Q: The target is an HMA domain-containing protein from Bacillota.

Target sequence: MKKKYKIENLGCPSCASKMEDKIKKLDGVKDVNISFISQKMKLDLDDGVDIGYILEESSKIIKSIEYDAKLVY

Starting nanobody, numbered sequentially like the target: EVQLLESGGGLVQPGGSLRLSCAASGFTFSVYAMSWVRQAPGKGPEWVSGIRAYGFTTYYADSVKGRFTISRDNSKNTLYLQMNSLRAEDTAVYYCARTYYGGGGFSGEIEYRGQGTLVTVSS

The predicted pose of the binder on its target:
């Protein structure tokens, strides 16, 4: 199951890599790609995951690495 | 901050049972794979059991299969280990751990663990 989300104010390319490293460790995330250029997060998820909880935790991770960045969902 | 607090350890006779609990806080418990890891005196850590966040898929080390049951209650942010038919070689400090499931299994990588709870199996 593939999903795309905008990240507002993603200002740090190295932060995007750190965000990916933490988000890919959530259970049910097969892959994650955060593009600084496009300002988007692409998620590849197992079928049946609770996407609401994945997004909630992803939002916390993104904020913890770059305070001004905001996951839009 | 991530906090994991194990409880339920104690002294039990061979063949007995114990149920361990782990209270989790400071993170979204329901989206992380979790494990029990144990460390016997003078030994290195040994992965015991793991549970995925979704589908309730459970995994066990060969040494505990059929005797131990891992479970979780996401509404209480709690991980459990039911240990039956305990043996002397199960004596160890048991740690609750936030872990990673990937590449078809648990990698042994432990991101966070608690302080542990001691299980002693002795006559």
């Amino acid at each position: 199951m593939k999903k795309k989300y905008k990240i507002e104010n993603l200002g740090c390319p190295s932060c995007a890599s750190k965000m990916e490293d933490k988000i890919k460790k959530l259970d049910g995330v097969k892959d994650v790609n955060i593009s600084f250029i496009s300002q988007k997060m692409k998620l590849d998820l197992d079928d049946g995951v609770d996407i609401g909880y994945i997004l909630e935790e992803s939002s916390k991770i993104i904020k913890s690495i770059e305070y001004d960045a905001k996951l839009v969902y | 901050e991530v906090q994991l607090l194990e409880s339920g350890g104690g002294l039990v006779q061979p063949g007995g049972s114990l149920r361990l609990s782990c209270a989790a806080s400071g993170f979204t418990f329901s989206v992380y794979a979790m494990s029990w890891v144990r460390q016997a005196p003078g030994k290195g850590p040994e992965w015991v059991s793991g549970i995925r966040a979704y589908g309730f898929t459970t995994y066990y080390a060969d040494s505990v299969k059929g005797r131990f049951t891992i479970s979780r209650d996401n509404s209480k942010n709690t991980l459990y280990l039911q240990m039956n038919s305990l043996r002397a070689e199960d004596t160890a400090v048991y740690y609750c751990a936030r872990t990673y499931y990937g590449g078809g299994g648990f990698s042994g990588e432990i991101e966070y663990r608690g302080q542990g709870t001691l299980v002693t199996v002795s006559s």

A: All structures and binding outcomes here are predictions, and none is a measurement.

Q: The first trial is Gly103Asp in the binder. Does it attach to the target better than before?

A: No, it is predicted to attach less well. The binder's Gly103, in CDR3, has no steady target contact, and with aspartate there is no reliable bound pose. Contacts don't explain this, though the loop may need glycine's flexibility or tolerate the charge poorly. The starting design remains the current lead.

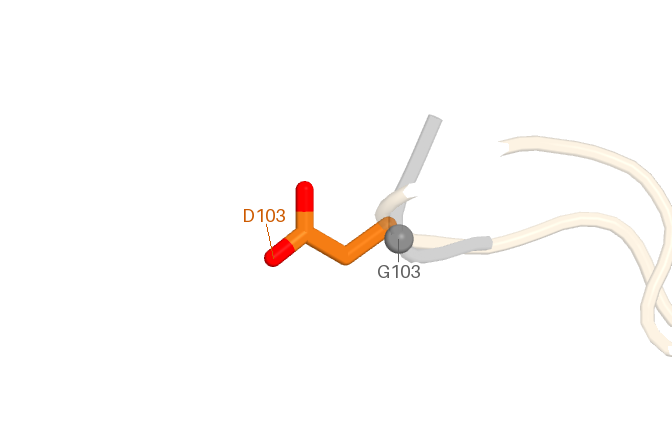
Gly103Asp laid onto the earlier pose, with no target residue close enough to draw; close-ups show old side chains gray, new ones orange and target residues blue. Only one of the repeated predictions is pictured each time, with dashes for its possible hydrogen bonds; the description keeps to bonds found in a majority of the models.

Q: How would you characterise the impact of Glu111Asp on the bound state?

A: The modelled bound state is about as stable as before. In CDR3, Glu111 only grazes the target's Lys25, while the shorter aspartate rests against it and forms a salt bridge. The binder's Tyr32 also reaches that lysine, and its Tyr101 gains a backbone hydrogen bond with target Gly28. However, Tyr32 loses its hydrogen bond to target Glu57, and binder Tyr54 leaves Gly28. These changes may cancel, and the swap is set aside.

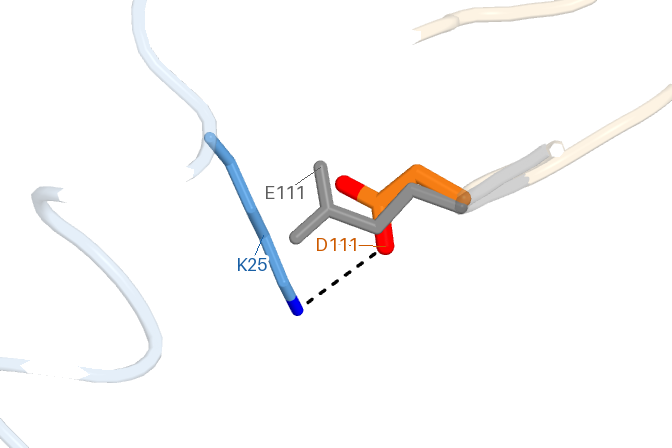
Glu111Asp beside target Lys25, with the old binder laid onto the new pose.

Q: Does Val31Asn disrupt the binder's association with the target?

A: Yes, association is predicted to suffer. Val31 in CDR1 lies against the target's Tyr53, Ile54 and Glu57, and shares a backbone hydrogen bond with target Asp27. The asparagine variant has no dependable pose, perhaps because a polar amide suits this partly hydrophobic patch poorly. Valine stays.

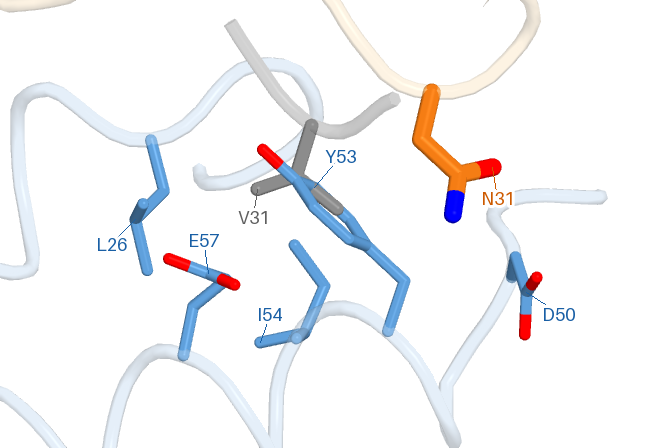
Val31Asn with target Leu26, Asp50, Tyr53, Ile54 and Glu57.

Q: Does Ser30Arg compromise binding relative to the current lead?

A: Yes, it compromises predicted binding, so it is dropped. Ser30 in CDR1 just brushes the target's Tyr53, and with arginine the binder's placement is uncertain. So faint a contact explains little, but a long, charged side chain may be hard to accommodate here.

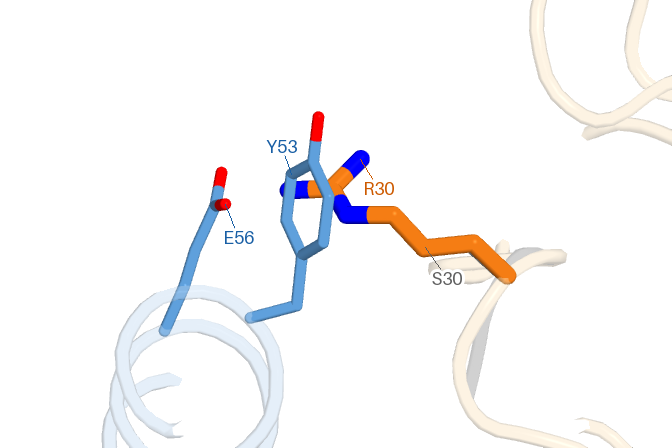
Ser30Arg laid onto the earlier pose, near target Tyr53 and Glu56.

Q: How does Val31Asn + Tyr54Lys change affinity for the target?

A: It probably lowers it, by the prediction. Besides altering the binder's Val31 again, this removes a CDR2 ring that lies on target Asp27, Gly28 and Val49. No convincing pose emerges, and neither swap is kept. Val31Asn is unfavourable alone, so the lysine's share is unclear.

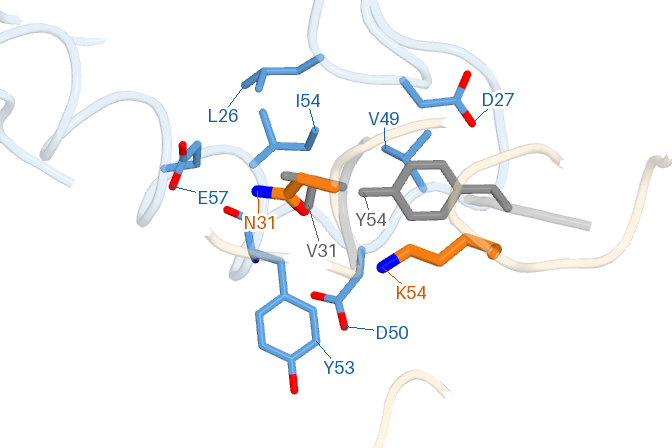
Val31Asn + Tyr54Lys laid onto the earlier pose, with target residues including Asp27, Val49, Tyr53 and Glu57.

Q: Is the Phe27Pro + Val31Ala variant worth synthesizing if my goal is tighter binding?

A: No, it is expected to bind worse, and it has no settled pose. The binder's Phe27 makes no steady target contact, but proline could reshape CDR1, while alanine offers less surface than valine to the target's helix. Either could be responsible, and both are discarded.

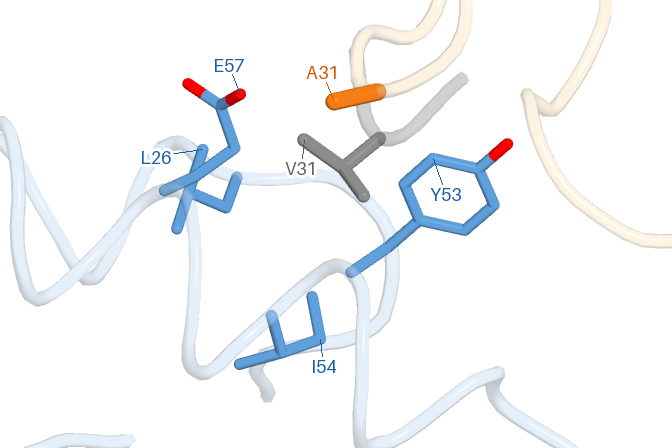
Val31Ala with target Leu26, Tyr53, Ile54 and Glu57.

Q: After Ser30Phe + Glu111Asp, does the binder attach better?

A: Yes, it is predicted to attach better, and this becomes the current lead. The binder's Phe30 packs against target Tyr53, which serine hardly reaches, and its Asp111 forms a salt bridge with target Lys25. Binder Tyr32 loses its hydrogen bond to target Glu57. Since Glu111Asp alone changes little, the gain plausibly comes from the meeting of aromatic rings, by itself or together with the salt bridge.

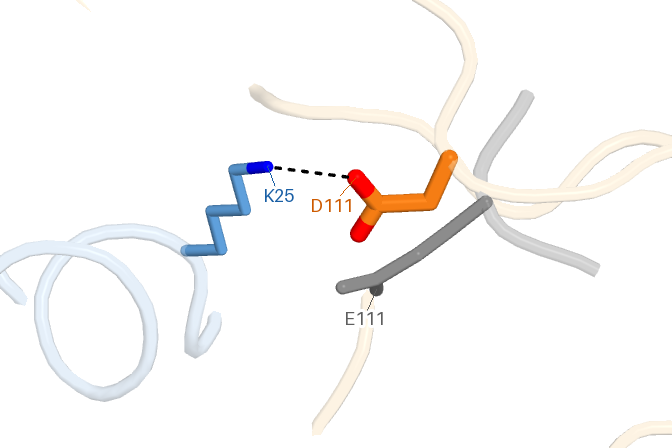
Glu111Asp with target Lys25.

Q: What impact does Ser107Arg have on the bound state?

A: Its computed stability is essentially unaltered. Neither serine nor arginine at this CDR3 position keeps any contact with the target, and the current lead stands.

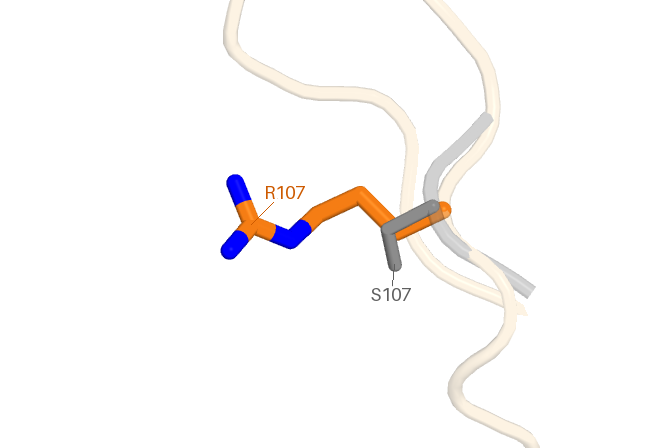
Ser107Arg, with no target residue near enough to draw.

Q: Does Arg52Ser + Tyr100Asn disrupt association?

A: Yes, predicted association is severely disrupted, and the pair is rejected. Arg52 in CDR2 forms salt bridges with the target's Asp27 and Asp46, while Tyr100 in CDR3 lightly touches target Lys24 and Lys25. The variant cannot be placed reliably. Serine lacks the charge and reach to bridge those acids, a plausible cause, although this trial cannot separate the swaps.

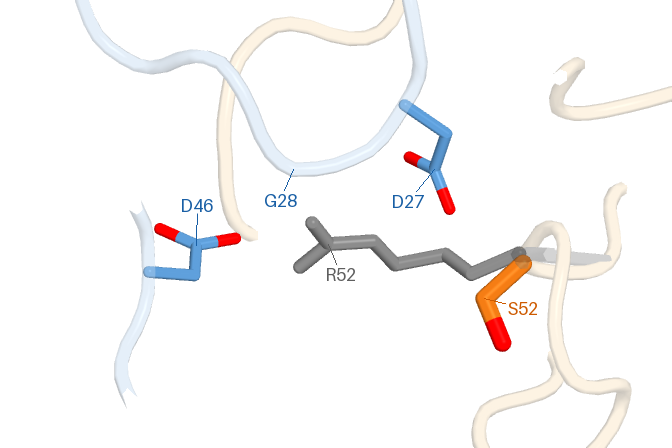
Arg52Ser laid onto the earlier pose, with target Asp27, Gly28 and Asp46.

Q: Does Gly108Pro compromise binding relative to the current lead?

A: No, it is a large predicted improvement and is carried forward. Neither residue at this CDR3 position steadily touches the target, although the binder's Thr28 now leans on target Glu57. That hardly explains so large a gain. Proline restricts the backbone, so it may hold the glycine-rich loop in a shape suited to binding.

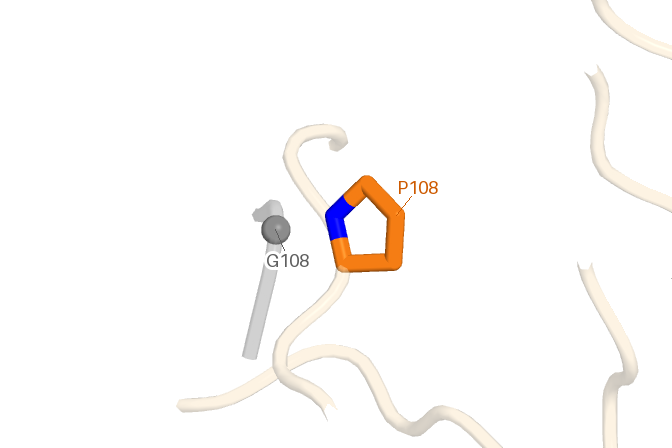
Gly108Pro, with the old binder laid onto the new pose and no target residue in drawing range.

Q: How does Val31Tyr + Tyr54Asn change affinity?

A: It is predicted to lower it sharply. In the current lead, Val31 bonds to the backbone of target Asp27 and touches target Glu57. The binder's Tyr54 covers target Asp27, Gly28, Asp46 and Val49, with a hydrogen bond to Asp46. The variant has no trustworthy pose and is dropped. Tyrosine may crowd position 31, asparagine may underfill position 54, or both.

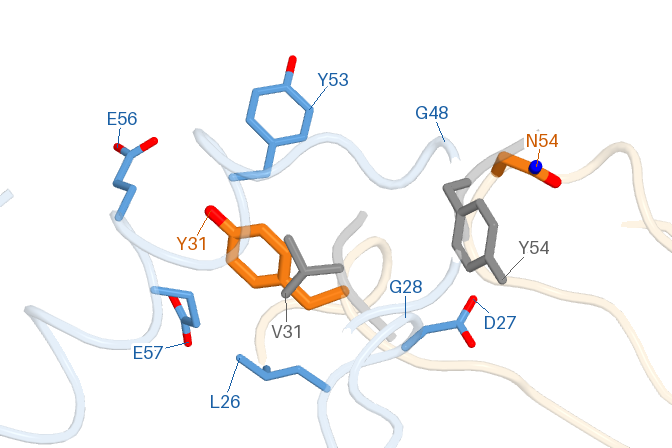
Val31Tyr + Tyr54Asn with target residues including Asp27, Gly28, Tyr53 and Glu57.

Q: Is Gly104Ser worth synthesizing for tighter binding?

A: Probably not, as modelled binding looks unchanged. This CDR3 position has no lasting target contact with either residue, so a small side chain seems tolerated without adding anything. Glycine stays.

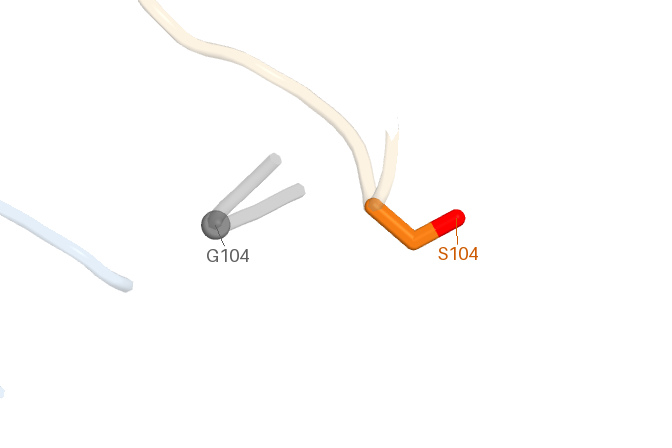
Gly104Ser, with the old binder laid onto the new pose and no target residue close enough to show.

Q: With Tyr100Thr, does the binder attach better than before?

A: No, it is predicted to attach far less well. The binder's Tyr100 lies against target Lys25, and threonine leaves the pose unresolved. An aromatic ring can cover lysine's long hydrocarbon stem, which a short, branched side chain probably cannot. Tyrosine is retained.

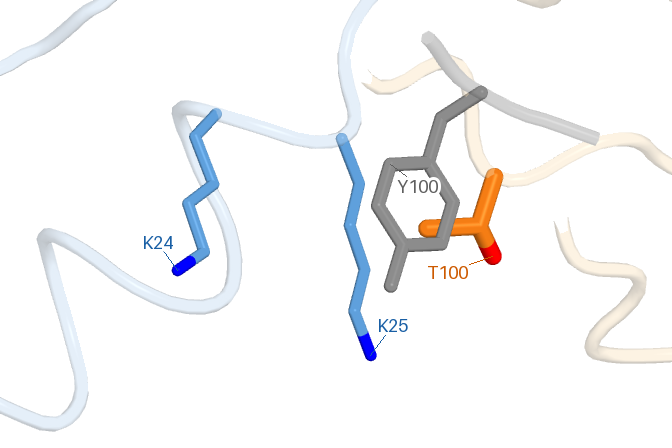
Tyr100Thr with target Lys24 and Lys25.

Q: How would you characterise the impact of Ser107Arg on the bound state of the current lead?

A: The bound state is stabilised in the prediction, and the swap is kept. Binder position 107 still makes no steady target contact, and binder Tyr54 stops packing against target Asp46, so contacts don't explain the gain. The same swap is neutral without Pro108, which suggests its effect depends on the shape of CDR3.

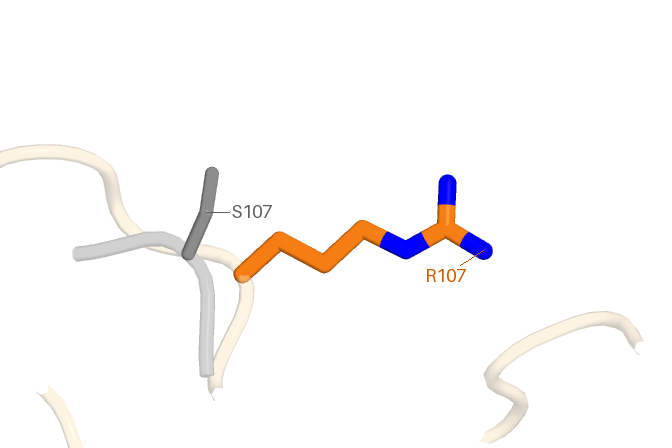
Ser107Arg, with no target residue close enough to appear.

Q: Does Tyr54Gly disrupt association with the target?

A: Yes, modelled association is badly disrupted. The binder's Tyr54 rests on target Asp27 and Val49. With glycine the pose shifts, and that position merely skims target Tyr53. The ring appears to help seat CDR2 against the target's loops, and it stays.

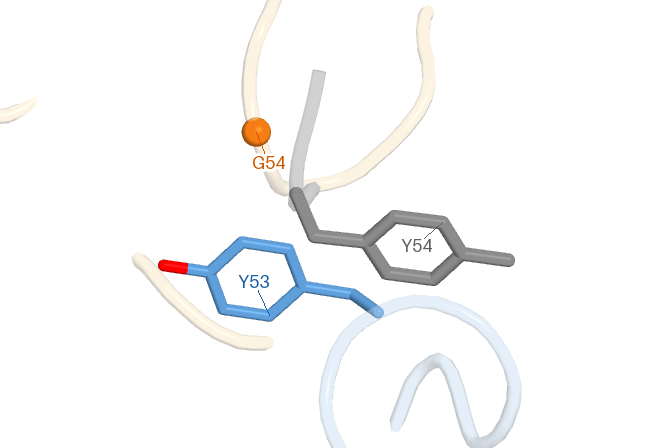
Tyr54Gly near target Tyr53, with the old binder laid onto the new pose.

Q: Does Phe30Trp + Val31Asn compromise binding relative to the current lead?

A: Yes, computed binding is weaker, so neither is adopted. The binder's Trp30 meets target Tyr53 as phenylalanine does. Its Asn31 keeps the backbone bond to target Asp27 and the contact with target Glu57, even adding a hydrogen bond to the latter. That bond may not repay stripping water from the amide, in line with Val31Asn alone, but tryptophan could also contribute.

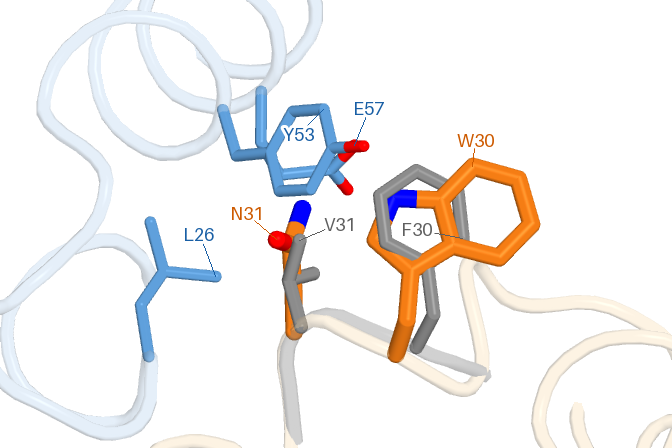
Phe30Trp + Val31Asn with target Leu26, Tyr53 and Glu57.

Q: What does Arg52Lys do to affinity?

A: It is expected to lower it. The binder's Arg52 forms salt bridges with both Asp27 and Asp46 of the target, whereas lysine holds only Asp27. Positive charge alone seems insufficient, probably because arginine's broad guanidinium group is what spans the acids. Arginine remains.

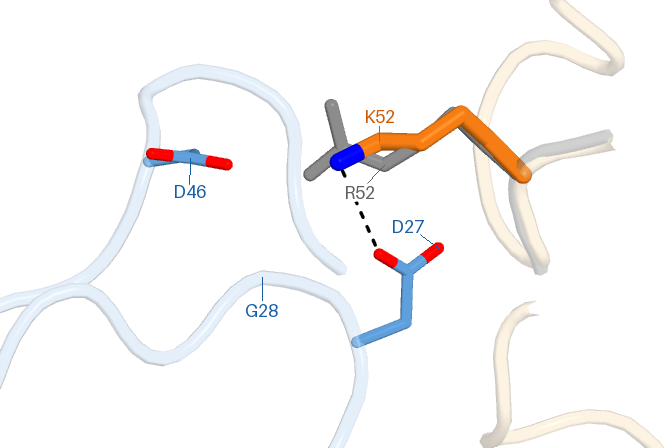
Arg52Lys with target Asp27, Gly28 and Asp46.

Q: Is Ala33Leu worth making if I want tighter binding?

A: No, it is predicted to bind worse, so alanine stays. Both residues at this CDR1 position touch target Asp27, leaving no clear explanation in the contacts. Leucine may crowd that aspartate, which the binder's Arg52 and Ala53 also engage.

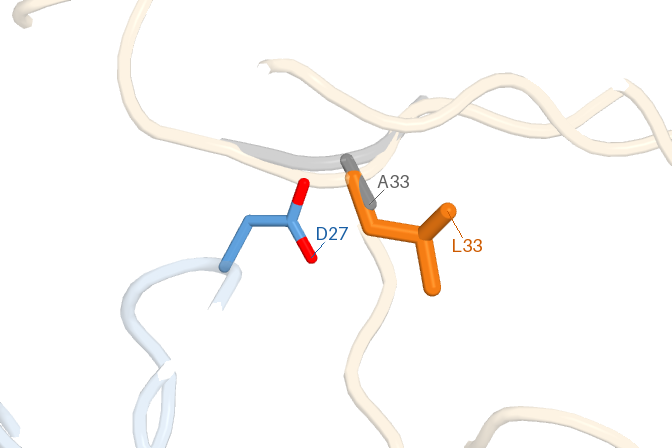
Ala33Leu with target Asp27.

Q: After Tyr32Phe, does the binder attach better?

A: No, it attaches less well in the prediction, and the swap is left out. Either ring at this CDR1 position sits against target Lys25 and Leu26, so contacts don't account for the loss. Tyrosine's hydroxyl may suit the polar surroundings near target Glu57, even without a steady hydrogen bond in the current lead.

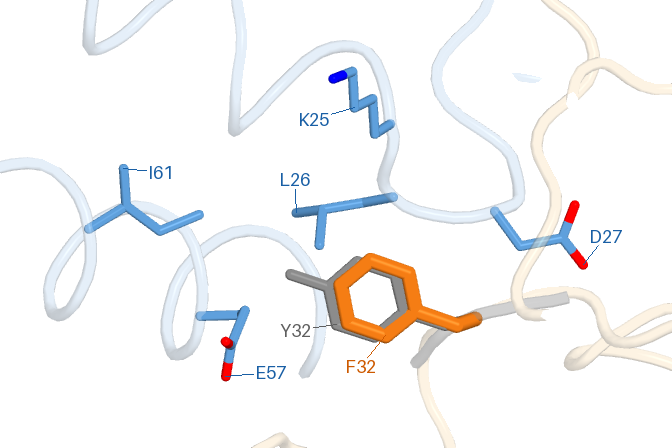
Tyr32Phe with target Lys25, Leu26, Asp27, Glu57 and Ile61.

Q: Which design comes out best overall?

A: The one carrying Ser30Phe + Ser107Arg + Gly108Pro + Glu111Asp. It is predicted to bind far better than the start, with a confidently modelled interface.

Final sequence: EVQLLESGGGLVQPGGSLRLSCAASGFTFFVYAMSWVRQAPGKGPEWVSGIRAYGFTTYYADSVKGRFTISRDNSKNTLYLQMNSLRAEDTAVYYCARTYYGGGGFRPEIDYRGQGTLVTVSS

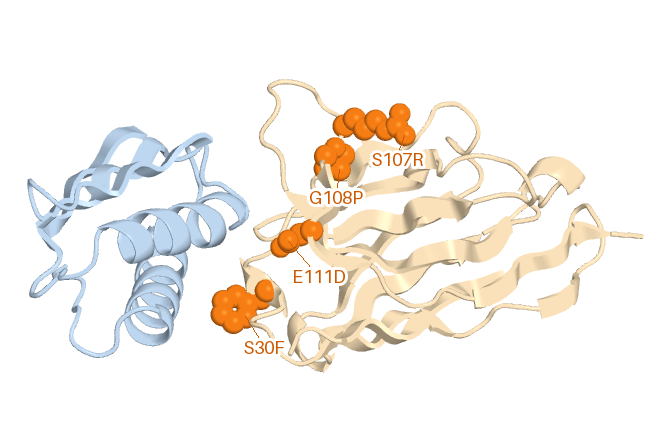
The whole final complex, with the target pale blue, the binder pale orange and side chains that differ from the start as orange spheres.

Q: What does this target want from a binder?

A: The predictions favor surrounding the target's Asp27. The binder does this with backbone hydrogen bonds from Val31 and Ala53, a small Ala33, an aromatic Tyr54, and an Arg52 that also reaches target Asp46. Along the target's helix, the favored design places Phe30 against target Tyr53, and Thr28 and the compact Val31 against target Glu57. The target's Lys25 is met by the binder's Tyr32, Tyr100 and Asp111, though the aspartate brings no clear gain alone. Away from the contacts, the predictions favor Pro108 in CDR3, and Arg107 once that proline is present.

In the binder, they argue against removing the rings at 54 or 100, losing the hydroxyl at 32, and placing arginine at 30, asparagine at 31, leucine at 33, lysine at 52 or aspartate at 103.